# Fitting a nanobody to the loops of a cupin barrel

A loop proline, set between a phenylalanine and a glycine, marked the site addressed here on the Cupin 2 conserved barrel domain-containing protein from Onygenales. The binder was a 117-residue nanobody, and each candidate was made from, and compared with, the best design so far, called the template. All structures and outcomes were predicted by computation, and none was checked in the laboratory.

Target sequence: MSTQPAQRYITTHNSTGASVFDTTIPTTVPEIEFPGGQATLTVDYATEGFPTSLSDNRDIEIYKKHLATPPGIVLENGTVMRRVALKPGWTSPMYRTMSIDIGVIVDGSVELVLDSGESRLLNRGDVFVQRATMHKWRNASSTEPVTILGFIQPCAPLEVAGKLLEEEHPA

Starting nanobody: EVQLVESGGGLVQPGGSLTLSCAASGFTFSRYDYAWYRQAPGKKRELVAHIDIDGTIDYMDSVKGRFTISRDNAKNSVYLQMNSLRAEDTAVYYCAAFRVFSGPRSWGQGTLVTVSS

Predicted complex (target, then binder):
């Protein structure tokens, strides 16, 4: 049996103004493999600016550039919609991005572990909102992957406990 | 500004060798993993080699034993030594600065390697 990749659909308008599906971008999103095979990533959409400009398909043209050259996890003046699949048994490093991350567990289960030592097991359908917190992801299954869908937007500078927070990848 | 600049590509005969270099600037080099990807015309960009901050190395199967990735934190540089080159190694090679789990953070402009007789 083959596994079909998830599809991503984009809507737009035709020359008479009726709502239609875009056909200029394939519905299958290219995957980027992480080293060691521990995870794969797709960038399912990306926008720049707020409010987002849709005139003349500007958002679609911006996304085409990001599809060709994927952005980092945080797009400084925009939103990134990312899907990440983690292999069974893998635990990410502890890290922080200066962003608000809003997401959902699409399939499987994963532990969201914070630097305080607190953790939560997130199951399919559970949602999360991460506010520039130092965290790691631990795949809760020894046999099944987990798929996480996230929407990531940059945050303004944030001071906590007298310290200006920065993007971190602990040693 | 974060920049990665690849160099060292060129035309080489099958069985030959090339060394690719990637110079990094605008960020703390030692805090990142680095990877080489390649993309042939009409094909997906594929991961070739990766070196993490601890020096752990992974290669795609088809290049094991022929390619060697290395990093020099003092020179803020990543290298790919390519030996025993084959026609199928022809591609644009991209250096990527990589945060584990997050995917590539930054890409270079690429350097073309052509293997033909």
């Amino acid at each position: 049996m083959s596994t079909q990749p998830a599809q991503r659909y984009i809507t737009t308008h035709n020359s008479t103004g009726a709502s239609v599906f875009d056909t200029t971008i394939p519905t299958t999103v290219p995957e980027i493999e992480f080293p060691g095979g521990q995870a794969t990533l797709t960038v399912d959409y990306a926008t720049e600016g707020f409010p987002t400009s849709l005139s003349d398909n500007r958002d679609i043209e911006i996304y085409k550039k990001h599809l060709a050259t994927p952005p980092g996890i945080v797009l400084e003046n925009g939103t990134v919609m990312r899907r990440v699949a983690l292999k069974p048994g893998w635990t990410s490093p502890m890290y922080r991005t200066m962003s608000i991350d809003i997401g959902v567990i699409v399939d499987g289960s994963v532990e969201l572990v914070l630097d305080s030592g607190e953790s939560r097991l997130l199951n399919r359908g559970d949602v999360f909102v991460q506010r520039a917190t130092m965290h790691k992801w631990r795949n809760a299954s020894s046999t099944e992957p987990v798929t996480i869908l996230g929407f990531i937007q940059p945050c303004a500078p944030l001071e906590v406990a007298g310290k200006l927070l920065e993007e971190e990848h602990p040693a | 500004e974060v920049q990665l600049v690849e160099s060292g590509g060129g035309l080489v005969q099958p069985g030959g060798s090339l060394t690719l270099s990637c110079a990094a600037s605008g960020f703390t080099f030692s805090r990142y993993d680095y990877a080489w990807y390649r993309q042939a015309p009409g094909k997906k960009r594929e991961l070739v080699a990766h070196i993490d901050i601890d020096g752990t190395i992974d290669y795609m199967d088809s290049v094991k034993g022929r390619f060697t990735i290395s990093r020099d934190n003092a020179k803020n540089s990543v290298y790919l030594q390519m030996n025993s080159l084959r026609a199928e190694d022809t591609a644009v090679y991209y250096c990527a600065a990589f945060r584990v789990f997050s995917g590539p953070r930054s890409w270079g402009q690429g350097t073309l390697v052509t293997v033909s007789s």

Residues are numbered sequentially along each chain, without an antibody numbering scheme. At the start, that proline, target P35, lay against binder L47, H50 and F98. In the binder's third complementarity-determining region (CDR3), F101 sat among largely hydrophobic target residues and R105 formed a salt bridge with target E167.

## Candidate 1

Together, D58K, F98H, S102D and R105L gave a poorer predicted binder. In the template, D58 had grazed target G36, F98 had rested on target P35, and S102 had made a backbone hydrogen bond with target R82. Leucine at 105 could not keep the salt bridge, but the candidate had no reliable modelled position, and no single edit could be blamed.

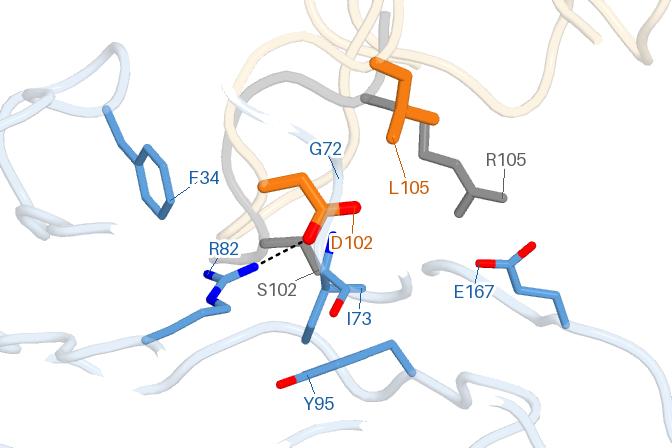
S102D and R105L are shown with old side chains in gray, new ones in orange, and target residues including R82 and E167 in blue. In every panel, a dashed line is a polar contact in that particular model; the description keeps to bonds found in a majority of the models.

## Candidate 2

With P104Y alone, the nanobody was predicted to bind worse. This CDR3 proline had only brushed target I32, P71 and G72, and the variant could not be placed with confidence. Proline restricts the backbone, so it may have shaped the loop; alternatively, tyrosine may have been too bulky.

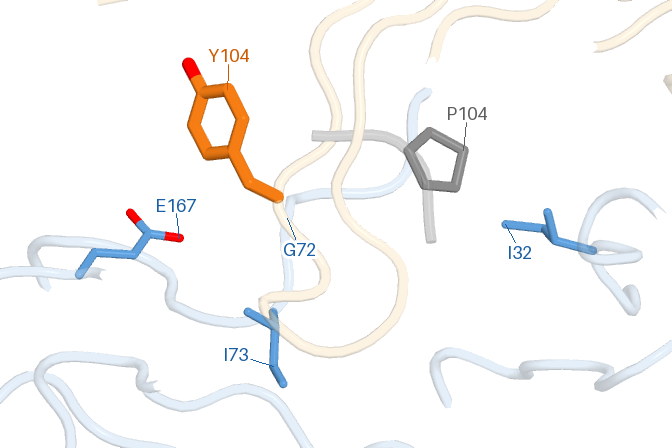
P104Y is laid onto the earlier design's pose, near target I32, G72 and I73.

## Candidate 3

S102P made a better predicted binder and became the template. The backbone hydrogen bond with target R82 gave way to packing against target I73, V84 and Y95, while binder R45 gained a hydrogen bond to the backbone of target A68. The nonpolar ring plausibly suited these hydrophobic neighbours well enough to repay the lost bond.

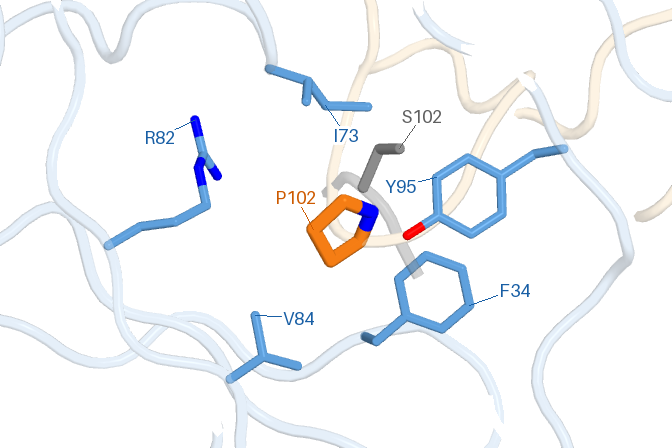
S102P is shown with target I73, R82, V84 and Y95.

## Candidate 4

The combination of D58P, F98L, P104N and R105T was predicted to bind far worse. It removed the aromatic ring lying against target F34 and P35, along with the charge paired with target E167. Either loss could have mattered, but no dependable model of the complex emerged to explain the result.

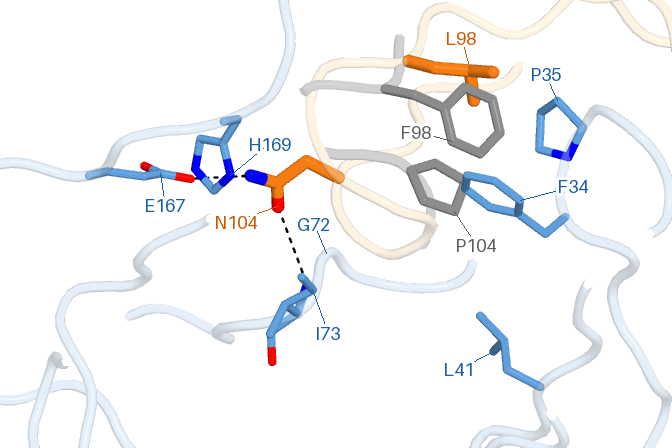
P104N and F98L appear with target F34, P35, G72 and I73.

## Candidate 5

G103N produced a far poorer predicted binder. The CDR3 glycine had lain at the edge of contact with target F34, L41 and I73, and the asparagine variant's placement was uncertain. Such slight contacts did not explain so large a drop, although the loop may have needed a very small or flexible residue here.

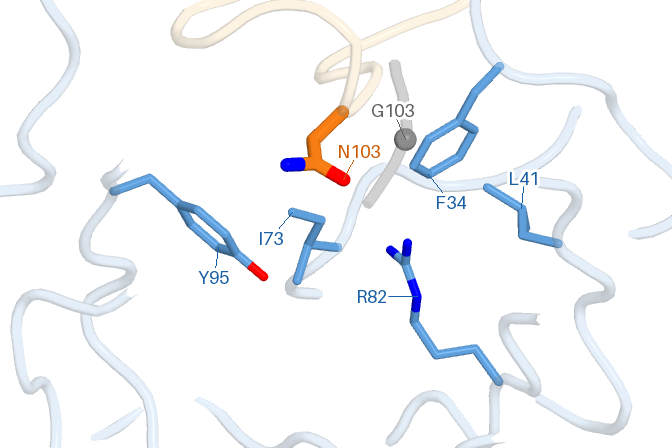
G103N is shown beside target F34, L41 and I73.

## Candidate 6

R99T left predicted binding about the same and was not kept. The arginine had skimmed target E167, E168 and H169, whereas threonine packed against H169. Binder Y32 also reached that histidine and binder V100 met target W90, but binder F101 lost target P93. New contacts did not necessarily make a better design.

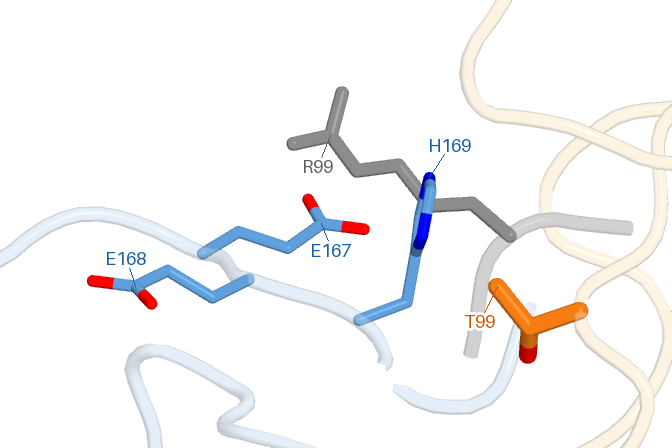
R99T is shown near target E167, E168 and H169.

## Candidate 7

Carrying F101W, G103A, P104T and R105N, this candidate was predicted to bind worse. Tryptophan kept several of the phenylalanine's partners but lost target A39, V84, L86 and W137, suggesting that the larger ring sat less deeply. Alanine settled against target G72 and I73, threonine made only glancing contact, and asparagine gave up the salt bridge to target E167. The losses apparently outweighed the added packing.

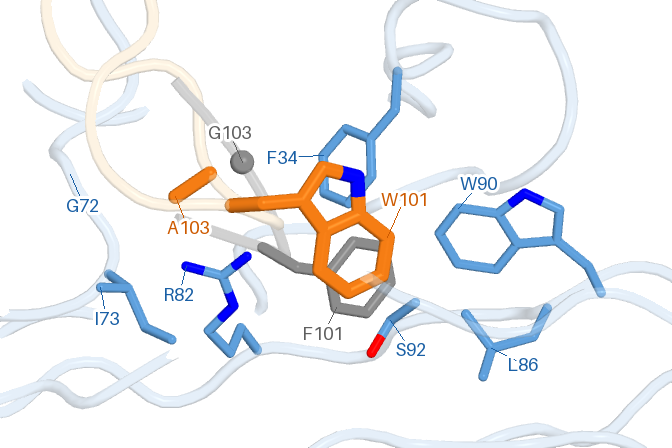
F101W and G103A appear with target F34, G72, I73 and W90.

## Candidate 8

H50W, D58K, V100Q and P102W yielded a far poorer predicted binder. Previously, H50 had touched target P35, while V100 and P102 had both leaned on target I73 and Y95. The tryptophans may have crowded the interface, and glutamine made a nonpolar position polar, but no trustworthy pose was available to test either idea.

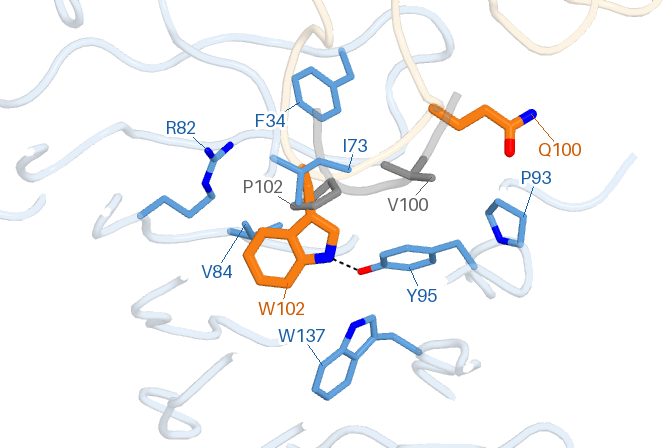
P102W and V100Q are shown with target I73, V84, P93 and Y95.

## Candidate 9

With R99K, V100L, F101Y and P102D, the nanobody was predicted to bind far better, and all four edits entered the template. The pose shifted. Whereas F101 had reached target V84, L86 and W137, Y101 lay against target P93, Y95 and H169 and hydrogen-bonded to target E167. L100 met target P93, K99 only grazed target H169, and D102 touched target I73 while restoring the backbone bond with target R82.

Outside CDR3, binder L47 gained packing against target E33 and F34 and a backbone hydrogen bond with E33. Tyrosine's hydroxyl may have favored the more polar setting, but the gain belonged to the group as a whole.

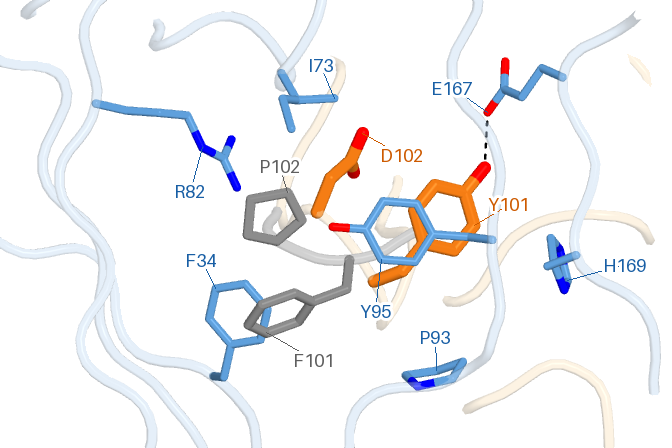
F101Y and P102D appear with target I73, R82, Y95, E167 and H169.

## Candidate 10

The set D58G, K99N, Y101F and R105N was predicted to bind far worse. In the template, CDR2 residue D58 had packed against target P35 and hydrogen-bonded to the backbone of target G36, while Y101 and R105 had both engaged target E167. The edits removed the groups suited to these polar links, a likely cost, although the new complex could not be modelled reliably.

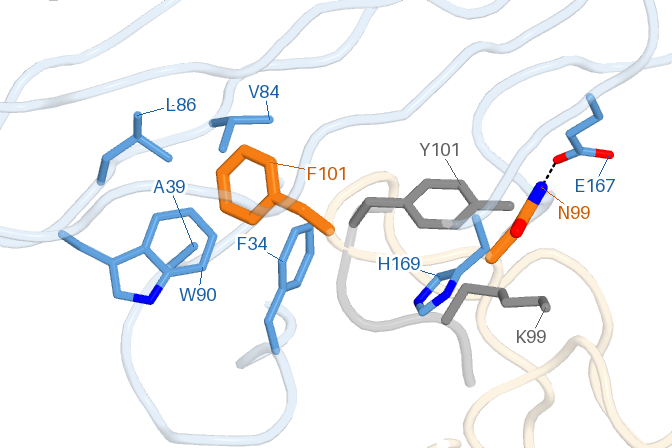
Y101F and K99N are shown with target F34, W90, E167 and H169.

## Candidate 11

On its own, R105Y made a far poorer predicted binder. The salt bridge to target E167 was replaced by a faint contact with target G72, and binder L47 lost its hold on target E33 and F34. Binder K99 paired with target E167 instead, without rescuing the design. This suggested that the position of the positive charge mattered as well as its presence.

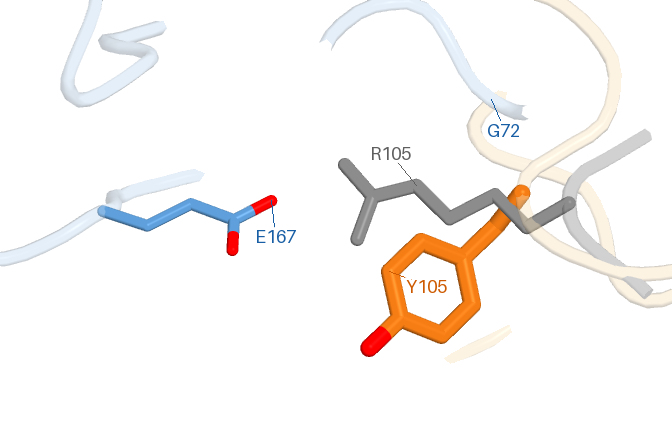
R105Y is shown with target G72 and E167.

## Candidate 12

After F98V, the nanobody was predicted to bind worse. Valine still touched target P35 but no longer reached target F34, and binder L47 again lost target E33 and F34. The larger aromatic side chain probably helped to seat this target loop against the framework.

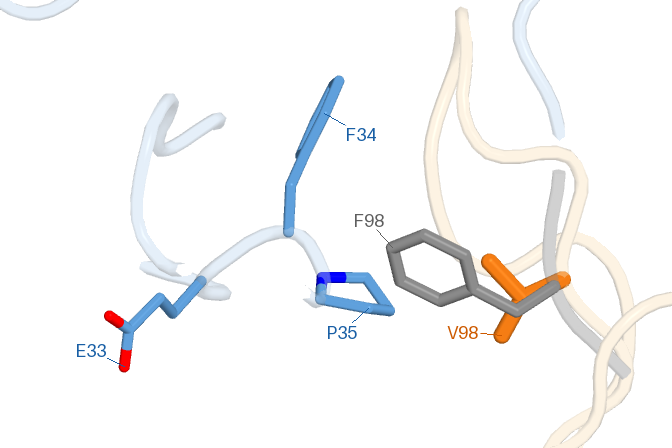
F98V appears beside target E33, F34 and P35.

## Candidate 13

D58N made no appreciable difference to predicted binding, so the template kept aspartate. Asparagine preserved both the packing against target P35 and the hydrogen bond to the backbone of target G36. Shape and hydrogen bonding seemed to count for more than charge here.

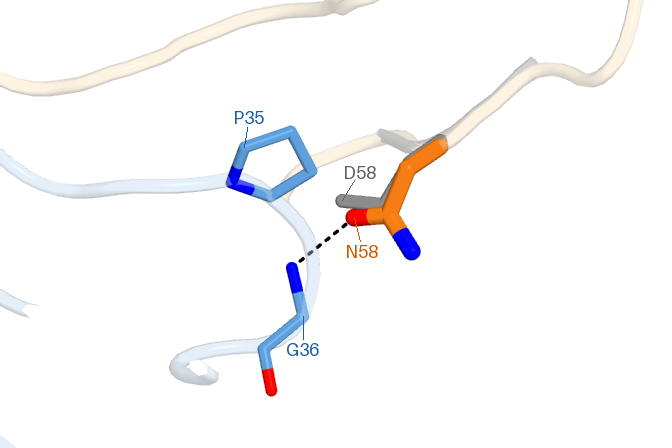
D58N is shown beside target P35 and G36.

## Candidate 14

D102E was predicted to bind better and was carried forward. Glutamate kept the contact with target I73 and the backbone bond with target R82, adding packing against target G72 and a hydrogen bond to the I73 backbone. Binder Y101 also gained contact with target I73. The extra methylene probably supplied useful reach, enough to offset the nearby negative charge of target E167.

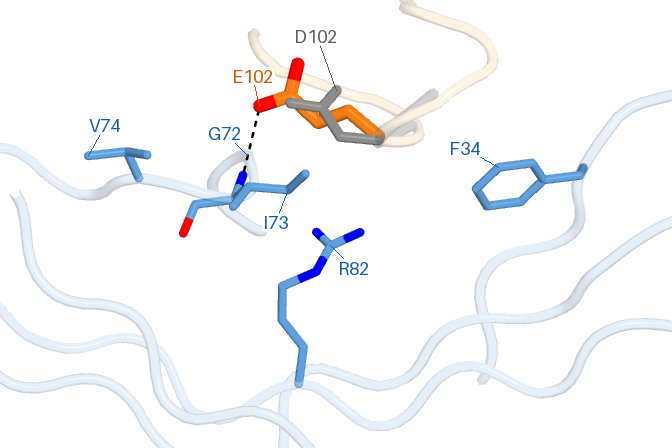
D102E is shown with target G72, I73, V74 and R82.

## Candidate 15

Combining R31N, F98V, E102L and R105I gave a far poorer predicted binder, with no convincing placement on the target. R31, in CDR1, had merely brushed target H169. F98V had already been unfavorable alone, leucine lacked glutamate's polar tip, and isoleucine could not form a salt bridge with target E167. Their separate costs remained unresolved.

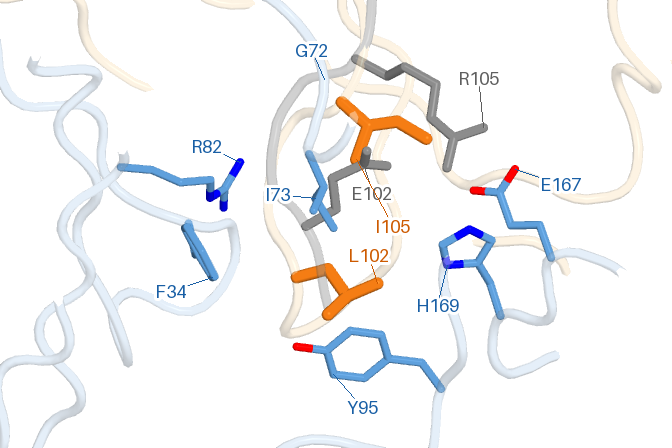
E102L and R105I appear with target G72, I73, R82 and E167.

## What the predictions favor

Candidate 14 was the best design overall and was predicted to bind far better than the start, from which it differed by R99K, V100L, F101Y and S102E.

Final nanobody: EVQLVESGGGLVQPGGSLTLSCAASGFTFSRYDYAWYRQAPGKKRELVAHIDIDGTIDYMDSVKGRFTISRDNAKNSVYLQMNSLRAEDTAVYYCAAFKLYEGPRSWGQGTLVTVSS

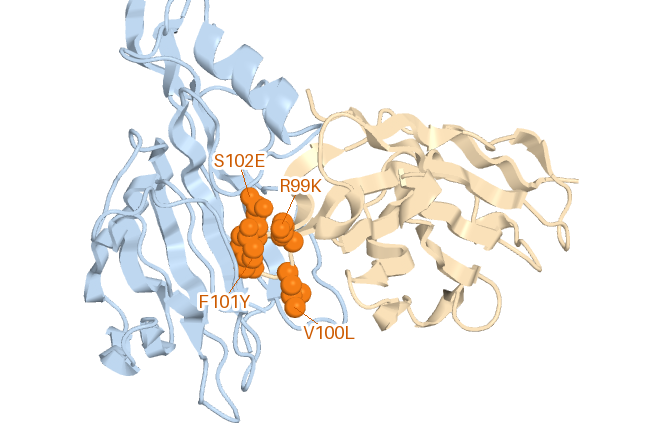
The whole final complex is shown with the target in pale blue, the binder in pale orange, and side chains that differ from the start as orange spheres.

Along the target loop from I32 to G36, the predictions favor an aromatic residue at binder position 98, supported by Y37, L47 and H50, with either aspartate or asparagine at 58. Framework residues R45 and W107 hold the target stretch from A68 to P70 in the model, although neither was varied.

At target E167, the favored partners are arginine at binder position 105 and tyrosine at 101, with leucine at 100 covering target P35, W90 and P93; the tyrosine and leucine were introduced only as part of a group. At binder position 102, glutamate is preferred to aspartate and reaches the backbone of target I73. Position 99 appears more tolerant.

The predictions argue against replacing binder R105, shrinking F98 to valine, or exchanging G103 and P104 for larger residues. They favor a compact turn at those last two positions, flanked by side chains that combine packing with well-placed polar bonds.